# Substitutions in an antibody Fv against an HTH cro/C1-type domain

## The target surface and the starting design

The surface covered by the antibody consisted of short helices and their connecting loops, rich in arginine and other polar side chains. It belonged to an HTH cro/C1-type domain-containing protein, and the binder was an Fv of paired heavy and light variable domains.

Target sequence: MVKCHLSRLLGERKLKISDVVRETGINRGTLTRLYHETAQRVELKDLETICRYLNCQVEDLLEIQNDPEG

Starting design: VH: EVQLVESGGGLVQPGGSLRLSCAASGFTISNYYMNWVRQAPGKGLEWVGEIDTDPDDPTTHYAESVKGRFTISRDDSKNSLYLQMNSLKTEDTAVYYCARDAYGIYDDYSDYGGLDPWGQGTTVTVSS VL: DIVMTQTPLSLSVTPGQPASISCKSSQSLEYEDGTIALNWVLQKPGQSPQRLIYELSNRASGVPDRFSGSGSGTDFTLKISRVEAEDVGVYYCMQDLLYPTFGQGTKLEIK

Predicted starting complex, target first:
């Protein structure tokens, strides 16, 4: 599965979704769904914008994790 | 059908307190940004504040006119939104509406935007 | 705060004639993806507000196609191609780029 680390990255920087909207112009709904890990898709330009704002790489934001044993 | 029903309005003296409630049905309230909007008699709509979708540590924002006096909260087990109003002033006299932000935490490829639905409103009168 | 300014504040229209309401914002309402956080709200006499138009030009469910929204930058317009008696009420523009702010409202009456 794909894990989105947006909530952790924002928490570490003491940022809120509203700060990201203000500084990047990304739709609040898009960021909310990434934050809650309920997004089914994301635009590549949003990935770039978020990562540049947070000074991180795409692999810091999105991680492929092994499925649980079963 | 989605529905919002406000309650708790009434007459209160300046400096008093009131707690408004907004019961949601047909949707899970914590999946959406929720708003309070008020309308003074004969006046236009004024945004009061919002609460976000975080189930554990929700972030709230307020209009400058109510900041420090009003507090928005949510009880997910009752699917309800609240507005605690303290240090009330005569200029807080209004009909208070709760309204759902049309953006939810699911289905990010649908056309969303604006406030829908709105409740029927509850009247607060602050008078000596 | 993003200030929303409506003109006119009052409008009296003969049934069957067009109507136009202008809204100006103090800053751009455009997200990076090009969507525009401009909405129109209608409050009919004695009723709660209801969503009319969202994201600039999308009609809410049940809104007739005689209503249309348009605009760009900071200038926006709501048009009614043929006003009917049921259209009376107060029209508000509203931006929700971060958190909502409203115009002053435009009262539409039939003459």
């Amino acid at each position: 599965m794909v894990k989105c680390h947006l909530s952790r990255l924002l928490g570490e920087r003491k940022l809120k979704i509203s700060d990201v909207v203000r500084e990047t112009g990304i739709n609040r709904g898009t960021l909310t769904r990434l934050y809650h890990e309920t997004a089914q898709r994301v635009e590549l330009k949003d990935l770039e914008t978020i990562c540049r704002y947070l000074n991180c790489q795409v692999e810091d934001l999105l991680e492929i994790q092994n499925d649980p044993e079963g | 059908e989605v529905q919002l029903v406000e309650s708790g309005g009434g007459l209160v003296q300046p400096g008093g307190s009131l707690r408004l409630s907004c019961a949601a049905s047909g949707f899970t309230i914590s999946n959406y940004y929720m708003n309070w909007v008020r309308q003074a008699p004969g006046k236009g709509l004024e945004w009061v504040g919002e609460i976000d979708t975080d189930p554990d540590d929700p972030t709230t924002h307020y209009a400058e006119s109510v900041k420090g006096r009003f507090t928005i909260s949510r009880d997910d087990s009752k699917n309800s939104l609240y507005l605690q109003m303290n240090s009330l002033k005569t200029e807080d006299t209004a009909v208070y509406y709760c309204a759902r932000d049309a953006y939810g935490i699911y289905d990010d490829y649908s056309d969303y935007g604006g406030l829908d639905p709105w409740g029927q409103g509850t009247t607060v009168t602050v008078s000596s | 705060d993003i200030v929303m300014t409506q003109t006119p504040l009052s409008l009296s229209v003969t049934p069957g004639q067009p109507a136009s309401i202008s809204c100006k914002s103090s800053q751009s309402l455009e997200y990076e993806d090009g969507t525009i956080a401009l909405n129109w709200v209608l409050q009919k006499p004695g009723q709660s507000p209801q969503r009319l138009i969202y994201e600039l030009s999308n009609r809410a469910s049940g809104v007739p196609d005689r209503f249309s929204g348009s605009g760009s930058g900071t200038d926006f317009t709501l048009k009614i191609s043929r006003v009917e008696a049921e259209d009376v009420g107060v029209y508000y523009c509203m931006q929700d780029l971060l958190y909502p702010t409203f115009g002053q409202g435009t009262k539409l009456e039939i003459k």

All structures and effects on binding were computed predictions, and none was measured. Residues are numbered sequentially along each chain rather than by an antibody convention, and those of the binder are marked heavy or light.

In the starting model, target Arg28 formed salt bridges with heavy Glu50 and heavy Asp101, while heavy Tyr33 lay against target Arg28 and Thr32. CDR-H3 reached across target Asn27, Gly29, His36, Thr38 and Arg41. CDR-L1 met the target loop from Gly25 to Asn27, and CDR-L3 met target Val21 and Arg28. Each mutant was made from the best design so far and compared with it.

## Heavy G104W

The predicted effect of heavy G104W on binding was essentially no change. This CDR-H3 position only grazed target Arg33, whether it held glycine or tryptophan, so the large indole found no real partner. A hydrogen bond appeared elsewhere, between light Tyr99 and target Ser18, without evident benefit. The starting design was retained.

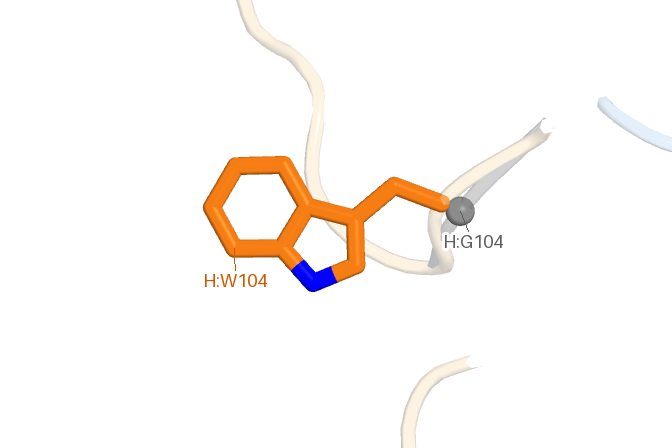
Heavy G104W, with no target residue near enough to draw; close-ups show the old side chain in gray, the new one in orange and target residues in blue. These views use one predicted model apiece and draw its polar contacts as dashes; only those that persist from model to model count as bonds in the text.

## Light Y31N

The light Y31N mutant roughly kept the modelled binding strength of the starting design. The CDR-L1 tyrosine had rested against target Ile26 and Asn27, whereas asparagine reached only Asn27. Neighbouring light Glu32 took up contact with target Ile26 and gained a backbone hydrogen bond to target Lys45, which may have compensated. The substitution was not kept.

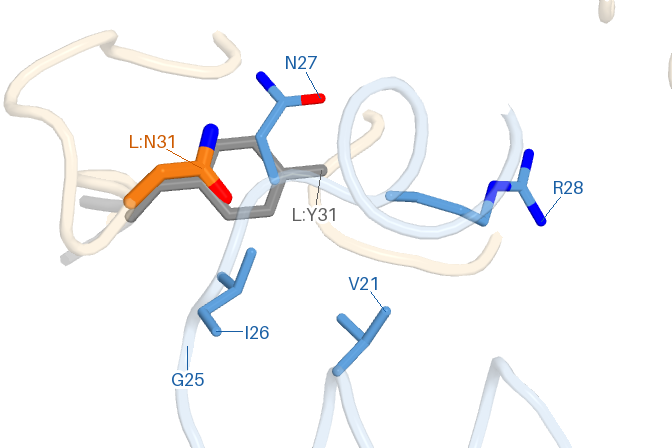
Light Y31N beside target Val21 and Gly25 to Arg28.

## Light D33E

There was reason to expect that light D33E made binding neither stronger nor weaker. The CDR-L1 aspartate had brushed target Asn27, and the longer glutamate approached the like charge of target Asp46. Light Glu32 ceased to lie near that residue, so one repulsion may simply have replaced another. Aspartate was retained.

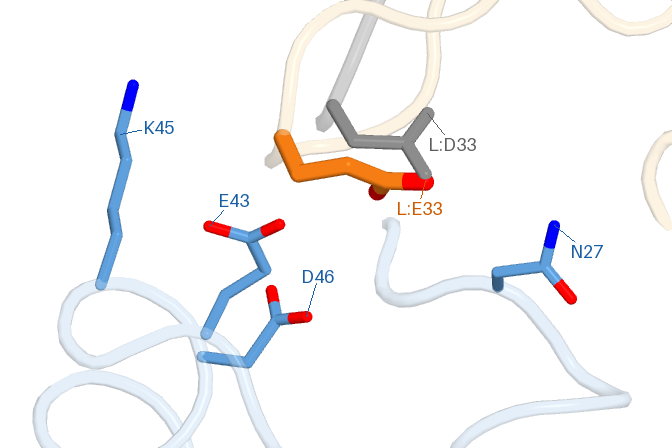
Light D33E with target Asn27, Glu43, Lys45 and Asp46.

## Heavy G104Y

Predicted affinity was about the same with heavy G104Y. Glycine's marginal contact with target Arg33 became a backbone hydrogen bond, and light Glu32 settled against target Gly25, but heavy Ile105 lost its packing against target His36. Neither aromatic residue had offered a net advantage here, and glycine stayed.

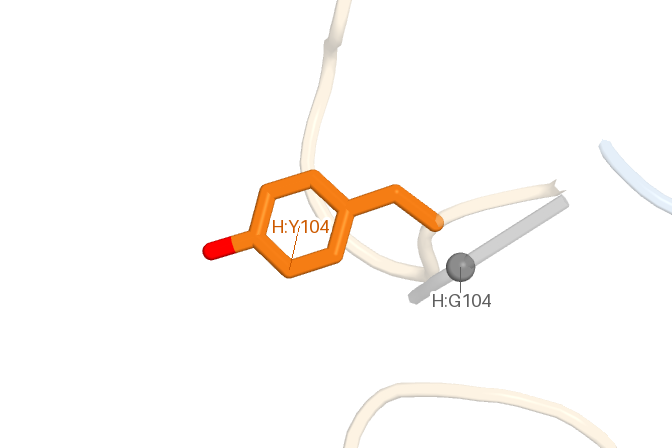
Heavy G104Y, with no target residue close enough to be shown.

## Light E55S

The light E55S mutant was kept as the best design so far, since it was predicted to bind far better. The CDR-L2 glutamate had only skimmed target Asn27, and serine made no lasting target contact, although light Glu32 gained packing against target Gly25. These contacts did not explain so large a gain. One possibility is that serine spared the cost of partly desolvating an unpaired carboxylate.

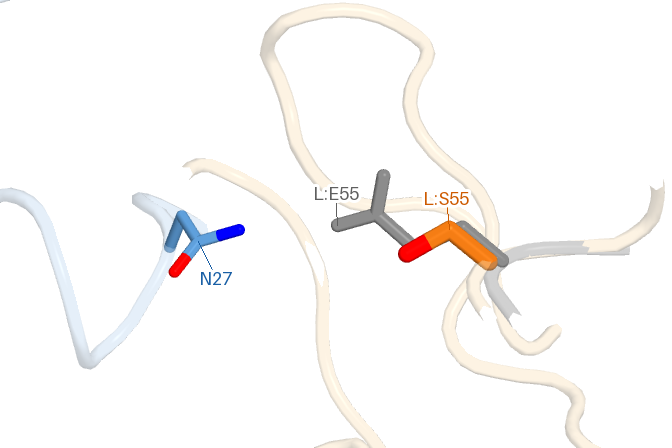
Light E55S near target Asn27.

## Heavy I105Q

Once heavy I105Q was introduced, the modelled interaction weakened greatly. Both residues at this CDR-H3 position lay against target His36 and made a backbone hydrogen bond to target Thr38, so no lost contact accounted for the result. A branched, nonpolar side chain probably suited the histidine ring better than a flexible amide that must shed water to bind. Isoleucine was retained.

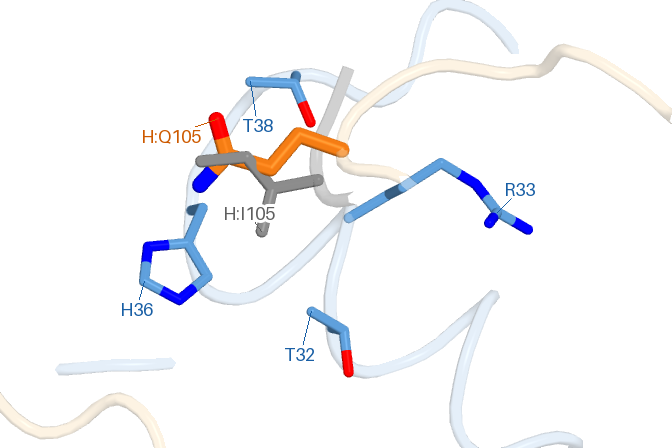
Heavy I105Q among target Thr32, Arg33, His36 and Thr38.

## Heavy S110Y

The binding prediction for heavy S110Y was no appreciable change. The CDR-H3 serine had no stable target partner, and tyrosine made only glancing contact with target Asn27, Thr30, Arg33, Arg41 and Glu43. Heavy Tyr109 meanwhile lost its packing against target Arg41. Greater reach without close fit apparently added little, and the mutant was set aside.

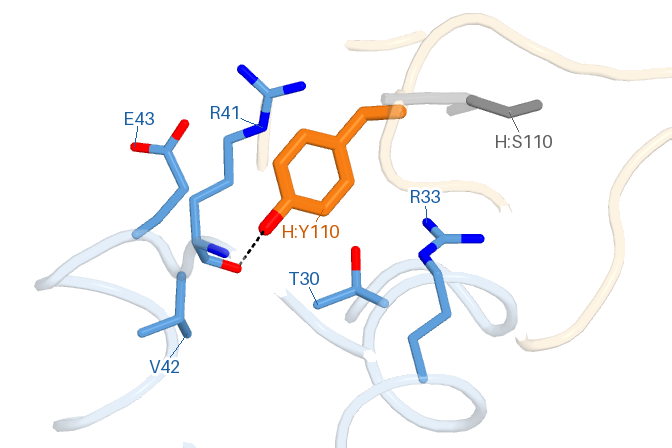
Heavy S110Y with target Thr30, Arg33, Arg41, Val42 and Glu43.

## Light Y31G

The light Y31G mutant lost predicted binding strength against the best design so far. Packing against target Ile26 and Asn27 gave way to a faint contact with Gly25, and a hydrogen bond gained between light Glu32 and target Thr49 did not make up the difference. Since asparagine had been tolerated, the loss may have reflected an uncovered target Asn27 or a more flexible loop. Tyrosine stayed.

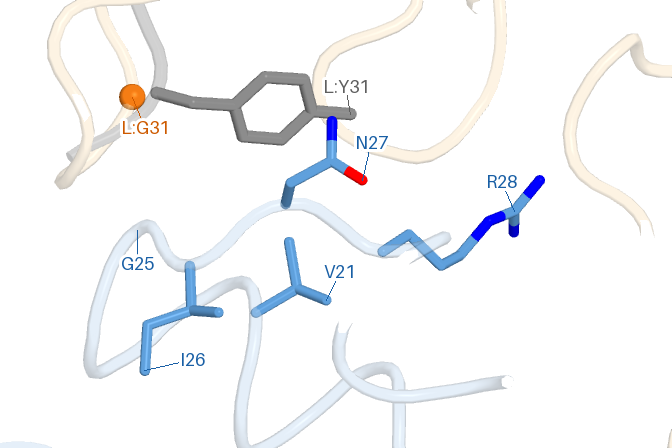
Light Y31G beside target Val21 and Gly25 to Arg28.

## Heavy D107W

Heavy D107W was expected to make binding weaker. In CDR-H3, tryptophan lay against target Arg33, which aspartate had scarcely reached, but it removed a negative charge from a basic neighbourhood. Lost electrostatic attraction was therefore a plausible cause. Heavy Tyr109 also lost its packing against target Arg41, although that had happened without penalty in heavy S110Y. The mutant was dropped.

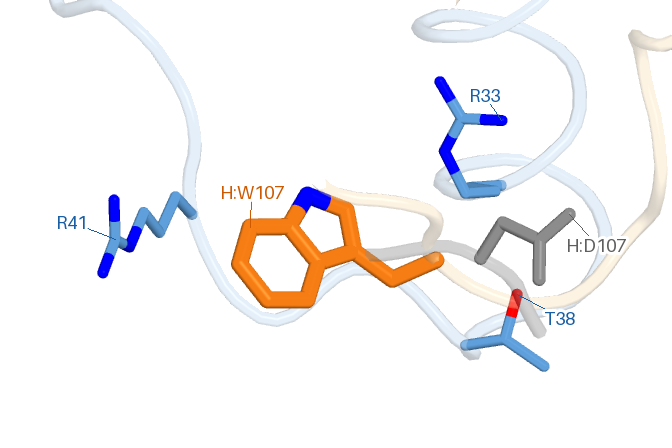
Heavy D107W with target Arg33, Thr38 and Arg41.

## Light E32S

Computed affinity was essentially unaltered by light E32S. The CDR-L1 glutamate had packed against target Gly25, Ile26 and Lys45 and formed a salt bridge with that lysine, but it also lay near acidic target Asp46. Serine kept only the hydrogen bond between its backbone and that of target Gly25. Relief of repulsion may have balanced the lost contacts, and the substitution was not adopted.

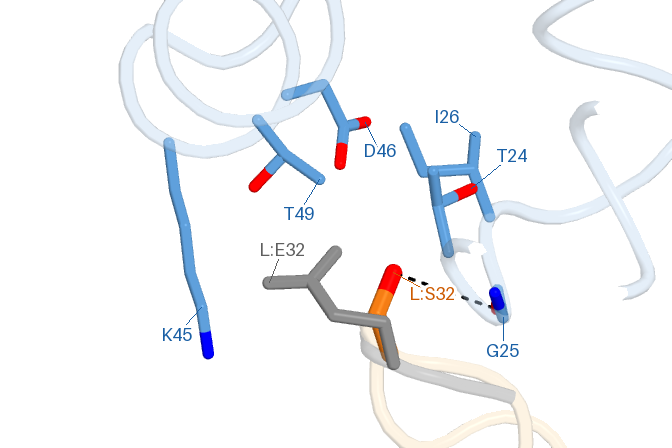
Light E32S with target Thr24 to Ile26, Lys45, Asp46 and Thr49.

## Light Y99W

The light Y99W mutant brought neither gain nor loss in predicted binding. The CDR-L3 tyrosine lay at the fringe of target Ser18, Arg22 and Arg28, and tryptophan remained just as loosely associated with Ser18 and Arg22. Enlarging the ring produced no firm packing, and tyrosine was retained.

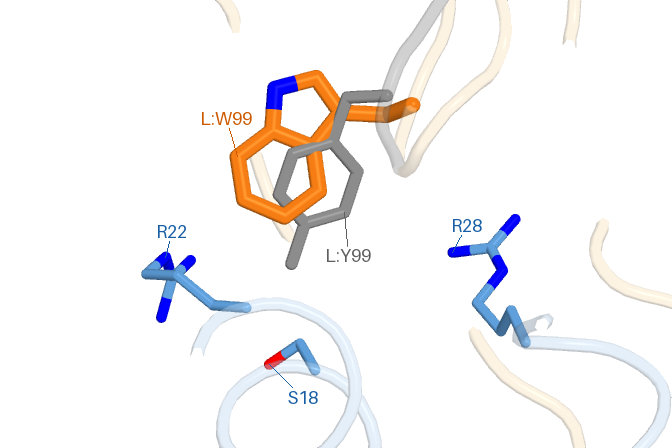
Light Y99W near target Ser18, Arg22 and Arg28.

## Light E32T

Once light E32T was introduced, the modelled interaction strengthened, and this mutant became the best design so far. Threonine preserved the backbone hydrogen bond with target Gly25 and the packing against Gly25 and Ile26. It gave up the salt bridge to target Lys45 for a backbone hydrogen bond, and replaced the repulsion from target Asp46 with a hydrogen bond. Serine had also removed the charge, so threonine's advantage probably lay in its branched shape, which could maintain packing.

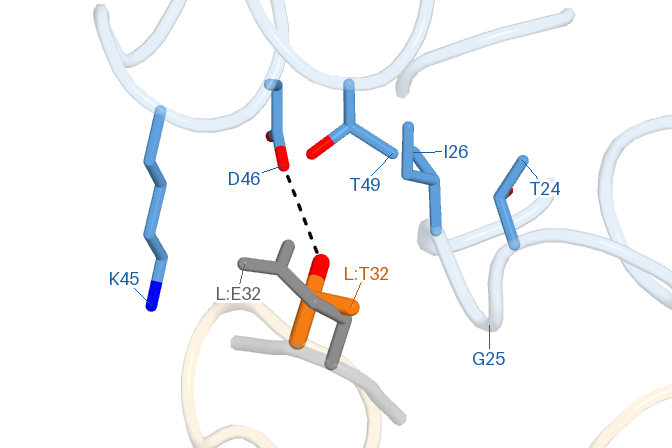
Light E32T with target Thr24 to Ile26, Lys45, Asp46 and Thr49.

## Heavy T53L

The computed verdict on heavy T53L was little change in binding. The CDR-H2 threonine had hydrogen-bonded to target His36, whereas leucine lay against target Thr32 and His36. Heavy Tyr103 also gained a hydrogen bond to the backbone of target Gly29. Polar and nonpolar contacts seemed to trade about evenly, and threonine stayed.

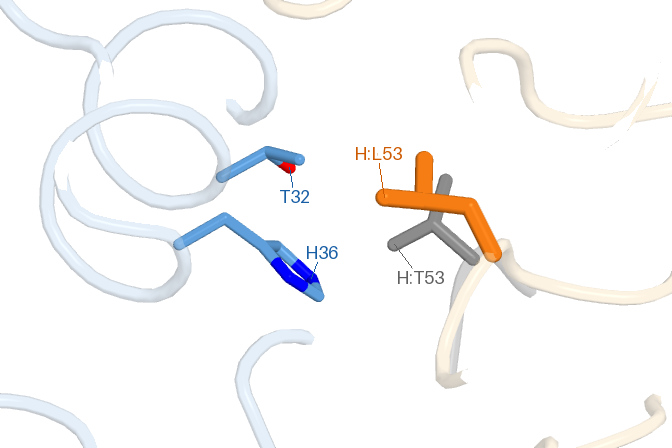
Heavy T53L beside target Thr32 and His36.

## Heavy Y109L

The heavy Y109L mutant held about the same predicted strength as the best design so far. The CDR-H3 tyrosine had packed against target Arg33 and Arg41 and hydrogen-bonded to the latter's backbone, while leucine hardly reached either. Light Thr32 lost its packing against target Ile26, and heavy Thr59 gained a hydrogen bond to target Lys16. The tyrosine's contacts thus appeared dispensable or readily offset, but leucine was not carried forward.

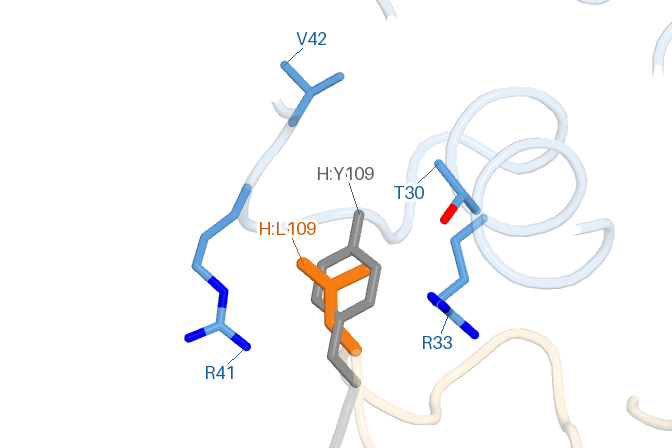
Heavy Y109L with target Thr30, Arg33, Arg41 and Val42.

## Light L98S

There was reason to expect that light L98S made binding much weaker. The CDR-L3 leucine had covered Ser18 and Val21 on a target helix, and serine made no persistent contact. The small polar side chain presumably left the hydrophobic valine exposed. A hydrogen bond from heavy Thr59 to target Lys16 did not compensate, and leucine was retained.

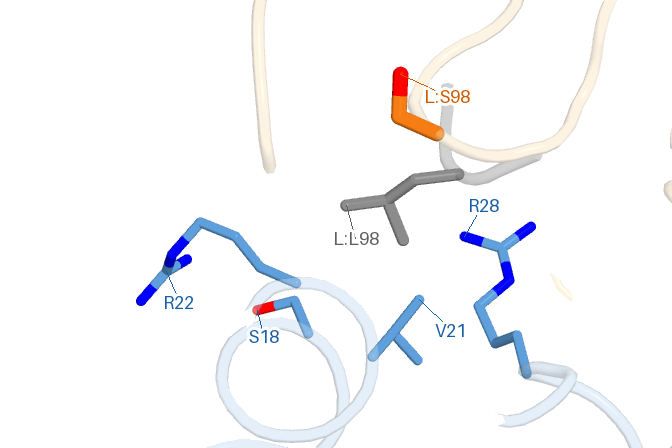
Light L98S with target Ser18, Val21, Arg22 and Arg28.

## Heavy D101I

Predicted affinity improved with heavy D101I, which joined light E55S/E32T in the best design so far. The CDR-H3 aspartate's salt bridge to target Arg28 disappeared, and isoleucine only brushed that residue. New packing arose between heavy Tyr103 and target Arg28, heavy Ile105 and target Thr32, and heavy Asp107 and target Arg33, while light Thr32 lost its contacts with target Ile26 and Asp46. Because heavy Glu50 still paired with target Arg28, closer seating of CDR-H3 may have outweighed a partly redundant charge.

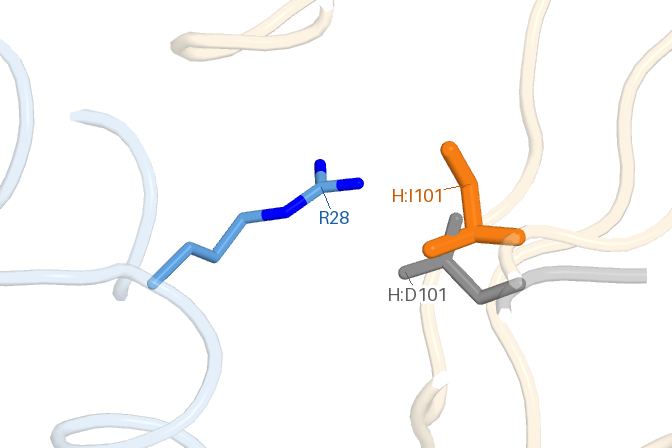
Heavy D101I beside target Arg28.

## Light Y31R

The light Y31R mutant offered no clear gain or loss in expected binding and was not kept. Arginine retained tyrosine's packing against target Asn27 but not Ile26, while light Thr32 regained its contacts with target Ile26 and Asp46. As with asparagine, and unlike glycine, a side chain that reached target Asn27 appeared sufficient.

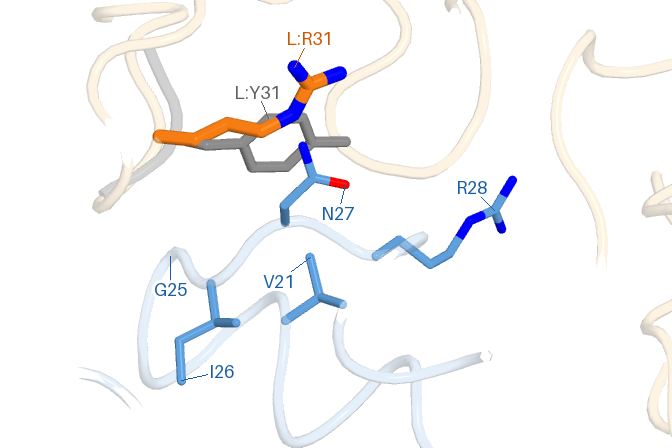
Light Y31R beside target Val21 and Gly25 to Arg28.

## The final design and the preferences of the target

The best design overall combined light E55S/E32T with heavy D101I. It was predicted to bind far better than the starting design, and its interface was modelled with confidence.

Final design: VH: EVQLVESGGGLVQPGGSLRLSCAASGFTISNYYMNWVRQAPGKGLEWVGEIDTDPDDPTTHYAESVKGRFTISRDDSKNSLYLQMNSLKTEDTAVYYCARIAYGIYDDYSDYGGLDPWGQGTTVTVSS VL: DIVMTQTPLSLSVTPGQPASISCKSSQSLEYTDGTIALNWVLQKPGQSPQRLIYSLSNRASGVPDRFSGSGSGTDFTLKISRVEAEDVGVYYCMQDLLYPTFGQGTKLEIK

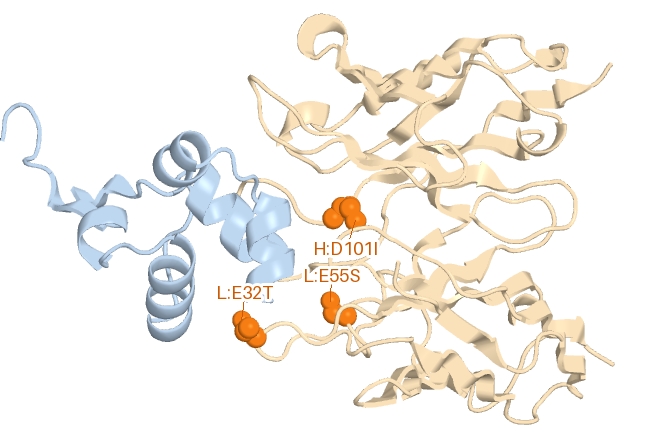
The final complex, with the target in pale blue, the binder in pale orange and the side chains of light E55S/E32T and heavy D101I as orange spheres.

The predictions most strongly favored keeping aliphatic side chains at heavy 105, against target Thr32 and His36, and at light 98, against target Ser18 and Val21. Polar replacements at either position were very costly. Along the target loop from Gly25 to Asn27, they favored threonine at light 32 and a side chain able to reach target Asn27 at light 31, where glycine was best avoided. Heavy Tyr33, Glu50 and Tyr103 engaged target Arg28 in the final model, although none was tested by substitution.

Despite the target's many arginines, the predictions favored acidic residues only selectively. Serine was much preferred to glutamate at light 55, and isoleucine was preferred to aspartate at heavy 101. At heavy 107, however, aspartate was preferred to tryptophan and ultimately paired with target Arg33. Larger aromatic residues at heavy 104, heavy 110 and light 99 added nothing evident. Overall, the predictions favored close nonpolar packing and well-placed charges over added bulk at the margins.